User: The target is an HPt domain-containing protein from Flavobacterium.

Target sequence: MEKPNIEYINKLSRNEEVIKQKFIAVLKFELPIEVDAYYVSLHLKKWPQTMECIHKLKHKIAILGLENSYHLADEYEKSDPGSRKDLQLAFEKTLTLMLHFVNGI

Starting minibinder: QDPNDDVILEALKEISNGPKFDGKDKEEIKKIIKTEWVKELKEELPGIPEKDAEEIADDLIDILFKN

Computed backbone of the complex, before any changes:
Amino acid sequence: MEKPNIEYINKLSRNEEVIKQKFIAVLKFELPIEVDAYYVSLHLKKWPQTMECIHKLKHKIAILGLENSYHLADEYEKSDPGSRKDLQLAFEKTLTLMLHFVNGI
Amino acid sequence: QDPNDDVILEALKEISNGPKFDGKDKEEIKKIIKTEWVKELKEELPGIPEKDAEEIADDLIDILFKN
Repeated sequence: MEKPNIEYINKLSRNEEVIKQKFIAVLKFELPIEVDAYYVSLHLKKWPQTMECIHKLKHKIAILGLENSYHLADEYEKSDPGSRKDLQLAFEKTLTLMLHFVNGI
Repeated sequence: QDPNDDVILEALKEISNGPKFDGKDKEEIKKIIKTEWVKELKEELPGIPEKDAEEIADDLIDILFKN
């Protein structure tokens, strides 16, 4: 199973500390907010808002080097709301991994 | 000019071997970096649509200039 990592962040920043720390700080701040917004909109069945949250979270999945999870999130974003419980469950598992990861860095 | 922007712009010049940024303003530098990061993202995520790679690069650039 792939794991979240900062290898892509390191590559883009060329390990420049100013750029790297800026990416990390904003990820730590934004990810919990975006994850919460996803669950709130999903629970309320506000599908356009849910799709917007999936879109934003897909970008953070990519930034954290989760190639397979990115393509899965893209498929979930393109699916009919509420129709693909398999994609929903896998996506939400990825969110949990990402939250634990950014909390520990 | 915002002091945070100056720090970020100087760091971007360092990671991109400076000379191509000579005489360029913030918006021109952002365009150059976006092009570089789109290329690198497509290498990292084979099959990613060009539009998605551009959006992710824009997000990363916006992150740098947040206070």

All structures and effects discussed here are computed predictions, not measurements.

The first candidate is A11→V/W37→F. Binder A11 touches target V18 and I19, while W37 contacts target L12 and F23 and hydrogen-bonds to the L12 backbone. What happens?

Reply: The pair is predicted to be neutral, so the starting sequence remains the working design. V11 meets target E16 and I19. F37 loses the bond to L12 but still touches L12 and F23, so another aromatic ring may serve here.

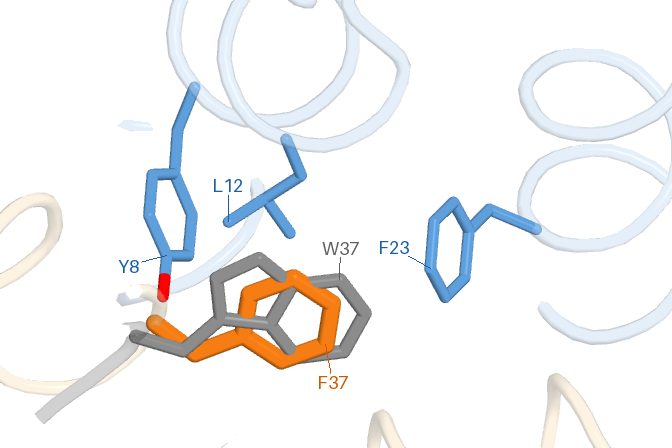
W37→F beside target Y8, L12 and F23, with the old side chain gray, the new one orange and target residues blue. Each close-up shows one of several predicted models, with close polar atoms joined by dashes; the text goes by what most predictions agree on, which may be fewer bonds.

User: What about I56→E? This helix 3 isoleucine rests against target H59 and I63.

Reply: Predicted affinity falls. E56 keeps H59 but loses target I63, probably because a carboxylate suits that nonpolar surface poorly.

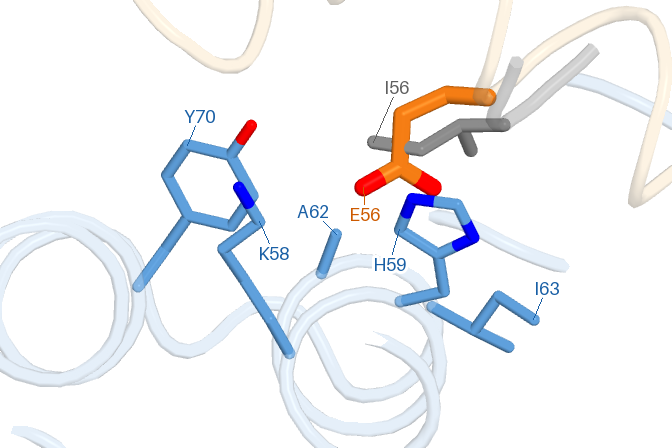
I56→E near target H59, A62 and I63.

User: And E40→P/I48→D? In helix 2, E40 touches target L12 and forms a salt bridge with R14; the loop residue I48 lies against target Y70.

Reply: This is predicted to impair binding severely. No reliable bound arrangement emerges, so the new contacts are unknown. Proline may disrupt the helix and aspartate removes a hydrophobic contact, but their effects cannot be separated.

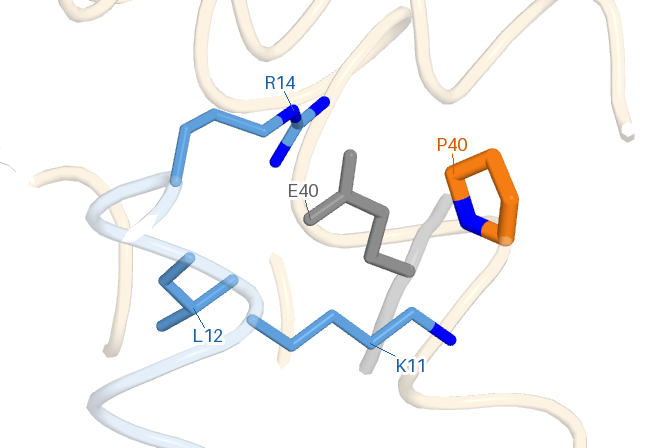
E40→P, overlaid on the earlier design's pose, near target K11, L12 and R14.

User: How does D59→A/L64→H fare? Binder D59 hydrogen-bonds to target H59, and L64 nestles among target I19, K22 and F23.

Reply: The modelled interaction gets weaker. A59 makes no lasting contact, while H64 keeps leucine's neighbors. The lost hydrogen bond, the more polar ring or both could be responsible.

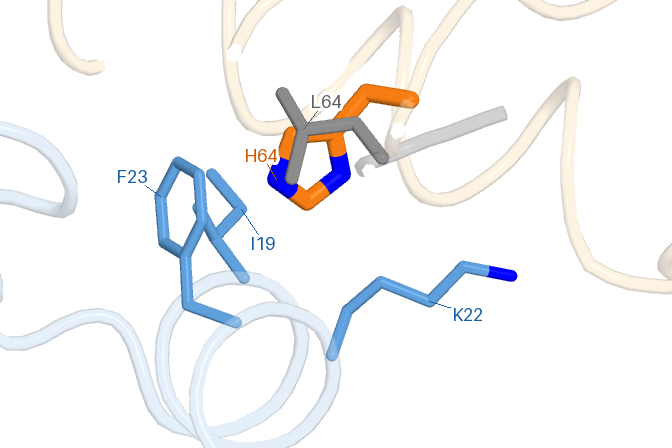
L64→H among target I19, K22 and F23.

User: Next is L41→A, in helix 2. The leucine leans on target Y8, and its backbone hydrogen-bonds to that tyrosine.

Reply: Predicted affinity rises sharply, and this becomes the working design. A41 only grazes Y8, while binder E40 gains a salt bridge with target K11 and binder I8 reaches target K22. Other contacts disappear, including W37's hydrogen bond. The smaller side chain may let the helices settle more comfortably against the target.

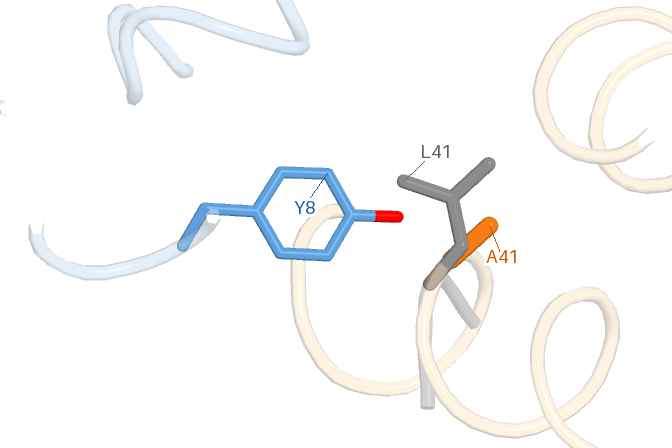
L41→A beside target Y8.

User: What does E40→W/L60→S do? E40 now touches target K11 and L12, with that salt bridge, and L60 contacts target L12, F23 and I63.

Reply: It is computed to be unfavorable. W40 keeps both neighbors but cannot form the salt bridge, and S60 reaches only F23. The lost charge pair is a plausible cause, though neither edit is tested alone.

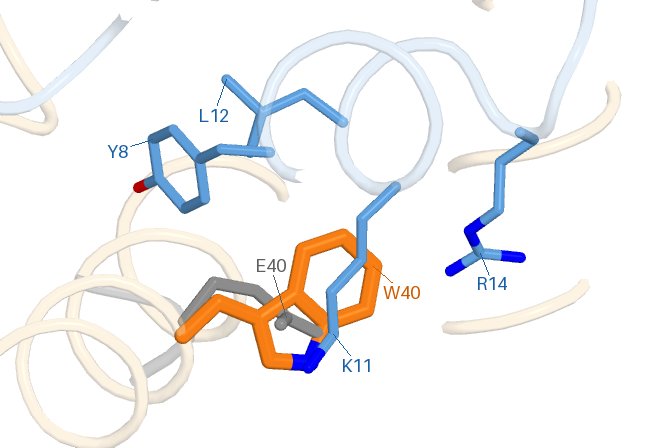
E40→W near target K11, L12 and R14.

User: Suppose we take L60→R/I63→G. L60 has those same nonpolar partners, and binder I63 touches target F23 and V26.

Reply: Predicted affinity holds about level, and the working design stays. R60 keeps leucine's contacts, presumably through its long carbon chain, despite approaching the like charge of target K60. G63 merely brushes target K22 and V26. Both positions look tolerant, unless the effects cancel.

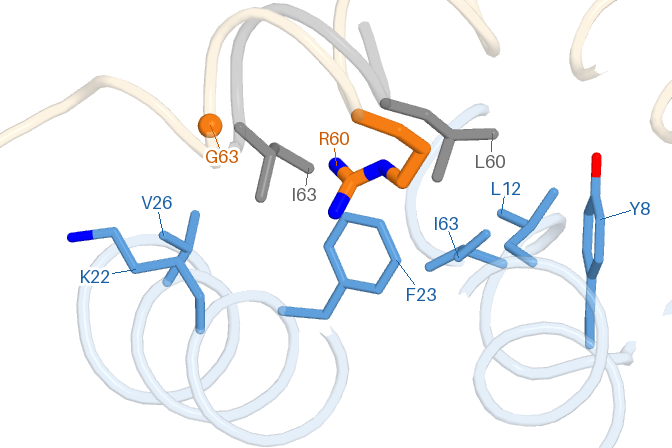
L60→R/I63→G near target L12, K22, F23, V26 and I63.

User: How about L9→K? This helix 1 leucine has no persistent contact with the target.

Reply: The edit is predicted to be strongly deleterious. K9 makes no lasting contact either, although binder E40 loses its salt bridge with target K11, and binder L45 and I56 leave target Y70. Direct contacts don't explain the result; perhaps leucine supports the binder's own fold.

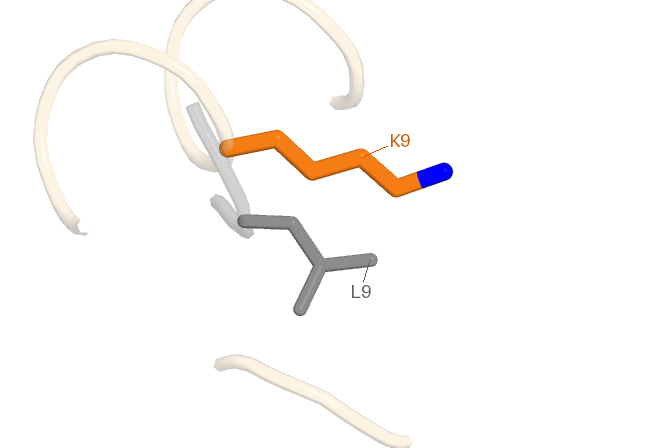
L9→K, with no target residue close enough to draw.

User: And E43→Q, where the helix 2 glutamate forms a salt bridge with target K11?

Reply: The modelled interaction is essentially unchanged, so E43 stays. Q43 hydrogen-bonds to the same lysine, suggesting that a neutral polar partner suffices.

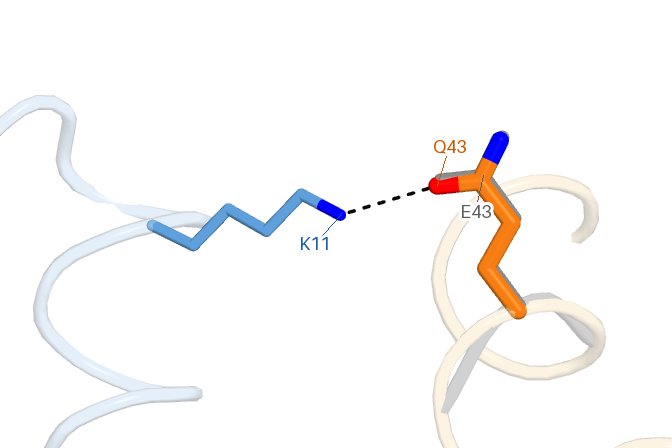
E43→Q beside target K11.

User: What follows from D59→R? The aspartate touches and hydrogen-bonds to target H59.

Reply: This is predicted to impair binding. R59 abandons the histidine for a salt bridge with target E30. Since alanine also loses H59 in a candidate with weaker predicted binding, that contact seems worth keeping.

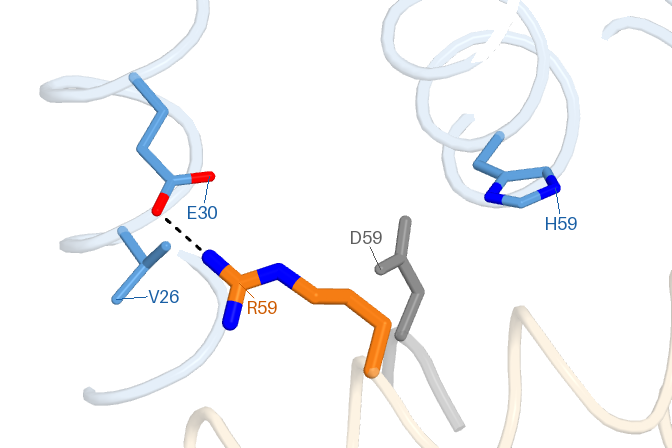
D59→R near target V26, E30 and H59.

User: Consider E44→Q. This helix 2 glutamate lies against target Y8.

Reply: It is predicted to be neutral and is not carried forward. Q44 still touches Y8, so the contact probably relies on the side chain's length more than its charge.

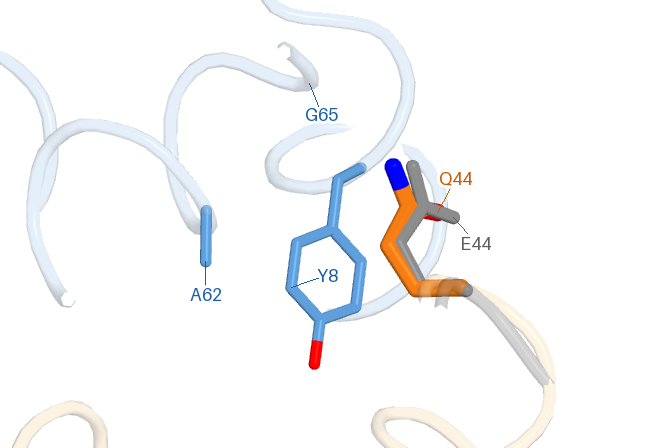
E44→Q near target Y8, A62 and G65.

User: What about I56→Q? In the working design, I56 contacts target H59 and Y70.

Reply: The modelled interaction gets weaker. Q56 keeps H59 and gains a hydrogen bond to target Y8, but leaves Y70. Together with the glutamate result, this suggests that the site prefers a hydrophobic side chain, even over an uncharged polar one.

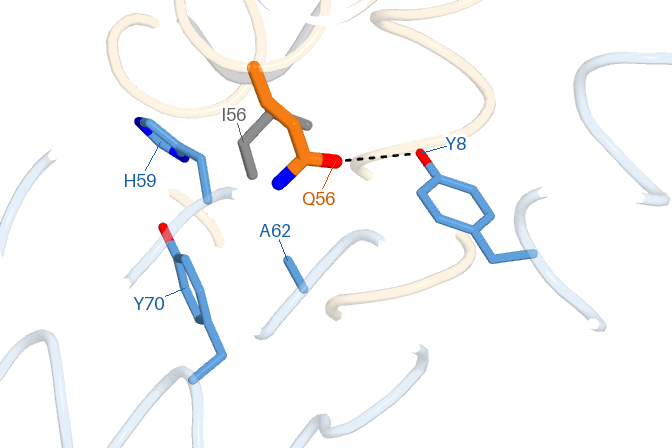
I56→Q among target Y8, H59, A62 and Y70.

User: And E44→D, shortening the side chain that touches target Y8?

Reply: Predicted affinity falls. D44 retains Y8 and adds a salt bridge with target K11, but binder L45 and I56 lose target Y70. The shorter side chain may draw the binder into a poorer fit.

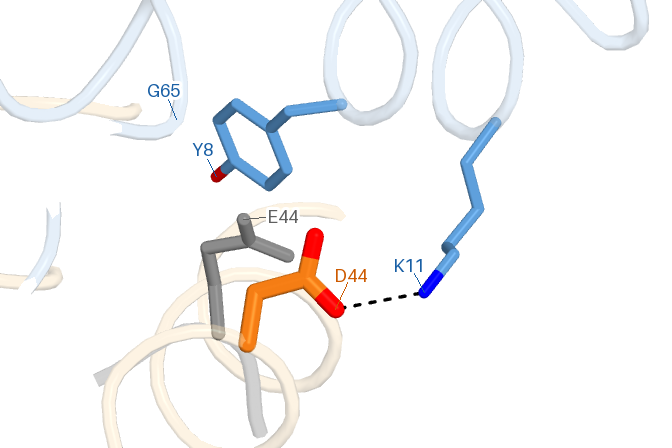
E44→D near target Y8, K11 and G65.

User: How does E44→K/L60→S turn out? E44 rests on target Y8, and L60 on target L12, F23 and I63.

Reply: The pair is predicted to improve binding and joins L41→A in the working design. K44 keeps Y8 and reaches target G65, hydrogen-bonding to its backbone. S60 touches only F23, and binder I56 gains target A62. Lysine's reach may help, and serine's earlier appearance accompanied a predicted loss, but neither edit is isolated, so the credit belongs to the pair.

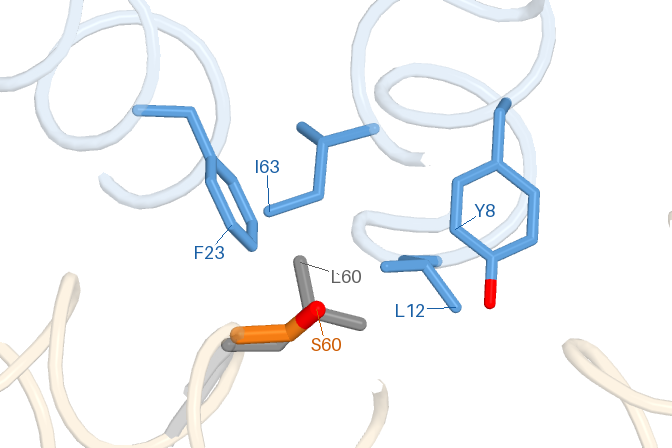
L60→S near target L12, F23 and I63.

User: Now take W37→M/L45→W. W37 contacts target L12 and F23, and L45, in a loop, touches target E67 and Y70.

Reply: The modelled interaction gets much weaker, and the binder shifts on the target. M37 touches target Y8 and L12 but loses F23. W45 keeps leucine's partners, adds target A62 and hydrogen-bonds to E67. Losing the ring at 37 or adding bulk at 45 could each displace the binder.

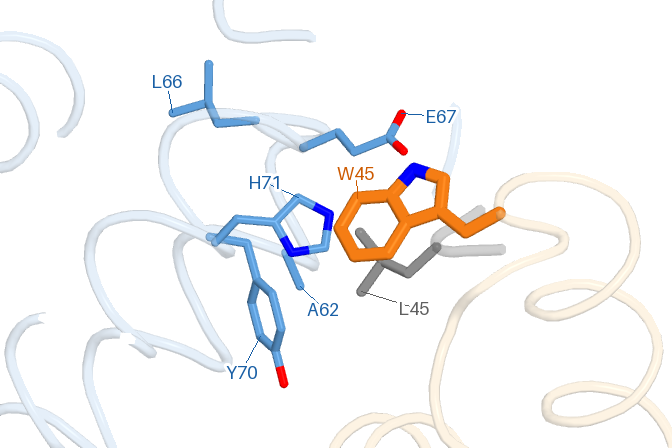
L45→W near target A62, E67 and Y70.

User: What does L64→A do, given the leucine's contacts with target I19, K22 and F23?

Reply: It is computed to be unfavorable. A64 loses I19 and hardly reaches K22 or F23. With the histidine candidate also predicted to be weaker, this patch seems to need both bulk and hydrophobicity.

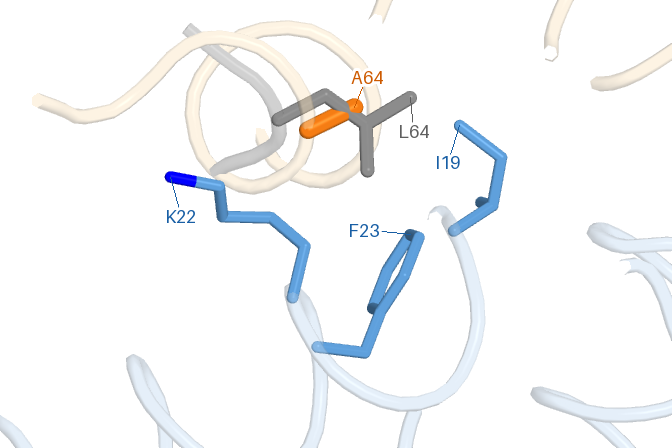
L64→A beside target I19, K22 and F23.

User: And A41→K? In the working design, the alanine's backbone hydrogen-bonds to target Y8.

Reply: Predicted affinity falls. K41 lies against Y8 and hydrogen-bonds to the backbone of target A62, but binder K44 loses target G65 and binder E40 loses target L12. Like leucine, lysine probably takes up too much room here.

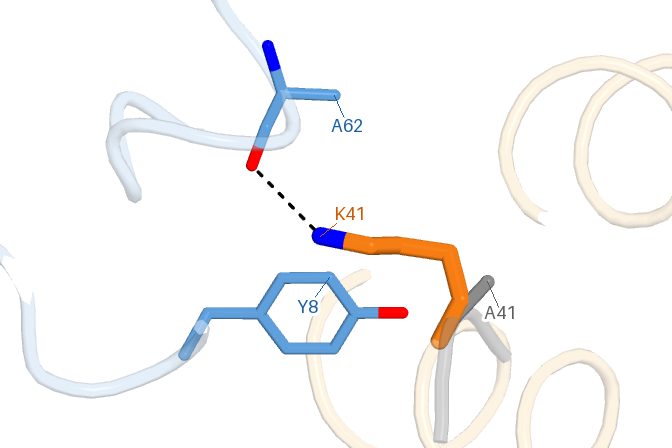
A41→K near target Y8 and A62.

User: Which design is best overall?

Reply: The one carrying L41→A/E44→K/L60→S. Its predicted binding is far stronger than the starting design's, and its interface is modelled with confidence.

Final sequence: QDPNDDVILEALKEISNGPKFDGKDKEEIKKIIKTEWVKEAKEKLPGIPEKDAEEIADDSIDILFKN

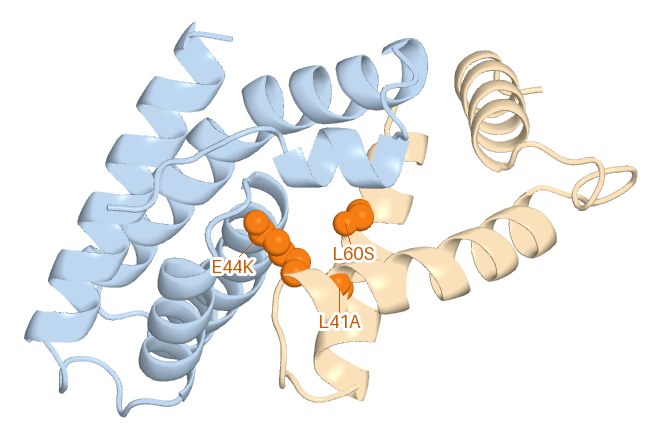
The final complex, with the target pale blue, the binder pale orange and side chains that differ from the start as orange spheres.

User: What does this target want from a binder?

Reply: The predictions favor hydrophobic side chains at binder 56, against target H59, A62 and Y70, and at 64, against target I19, K22 and F23. They most clearly favor a small residue at binder 41, beside target Y8. Binder 44 does best with a long side chain, and lysine is favorable there when paired with serine at 60.

Among polar contacts, they favor aspartate at binder 59 for target H59, and either glutamate or glutamine at 43 for target K11. Edits made only in pairs tentatively support keeping glutamate at binder 40, an aromatic ring at 37 and leucine at 45, while 60 and 63 appear more forgiving.

The things to avoid are long side chains at binder 41, polar ones at 56, aspartate at 44, arginine at 59, alanine at 64 and lysine at 9, even though that position lies off the interface. A new salt bridge or hydrogen bond often fails to raise predicted affinity when existing contacts are lost along the way.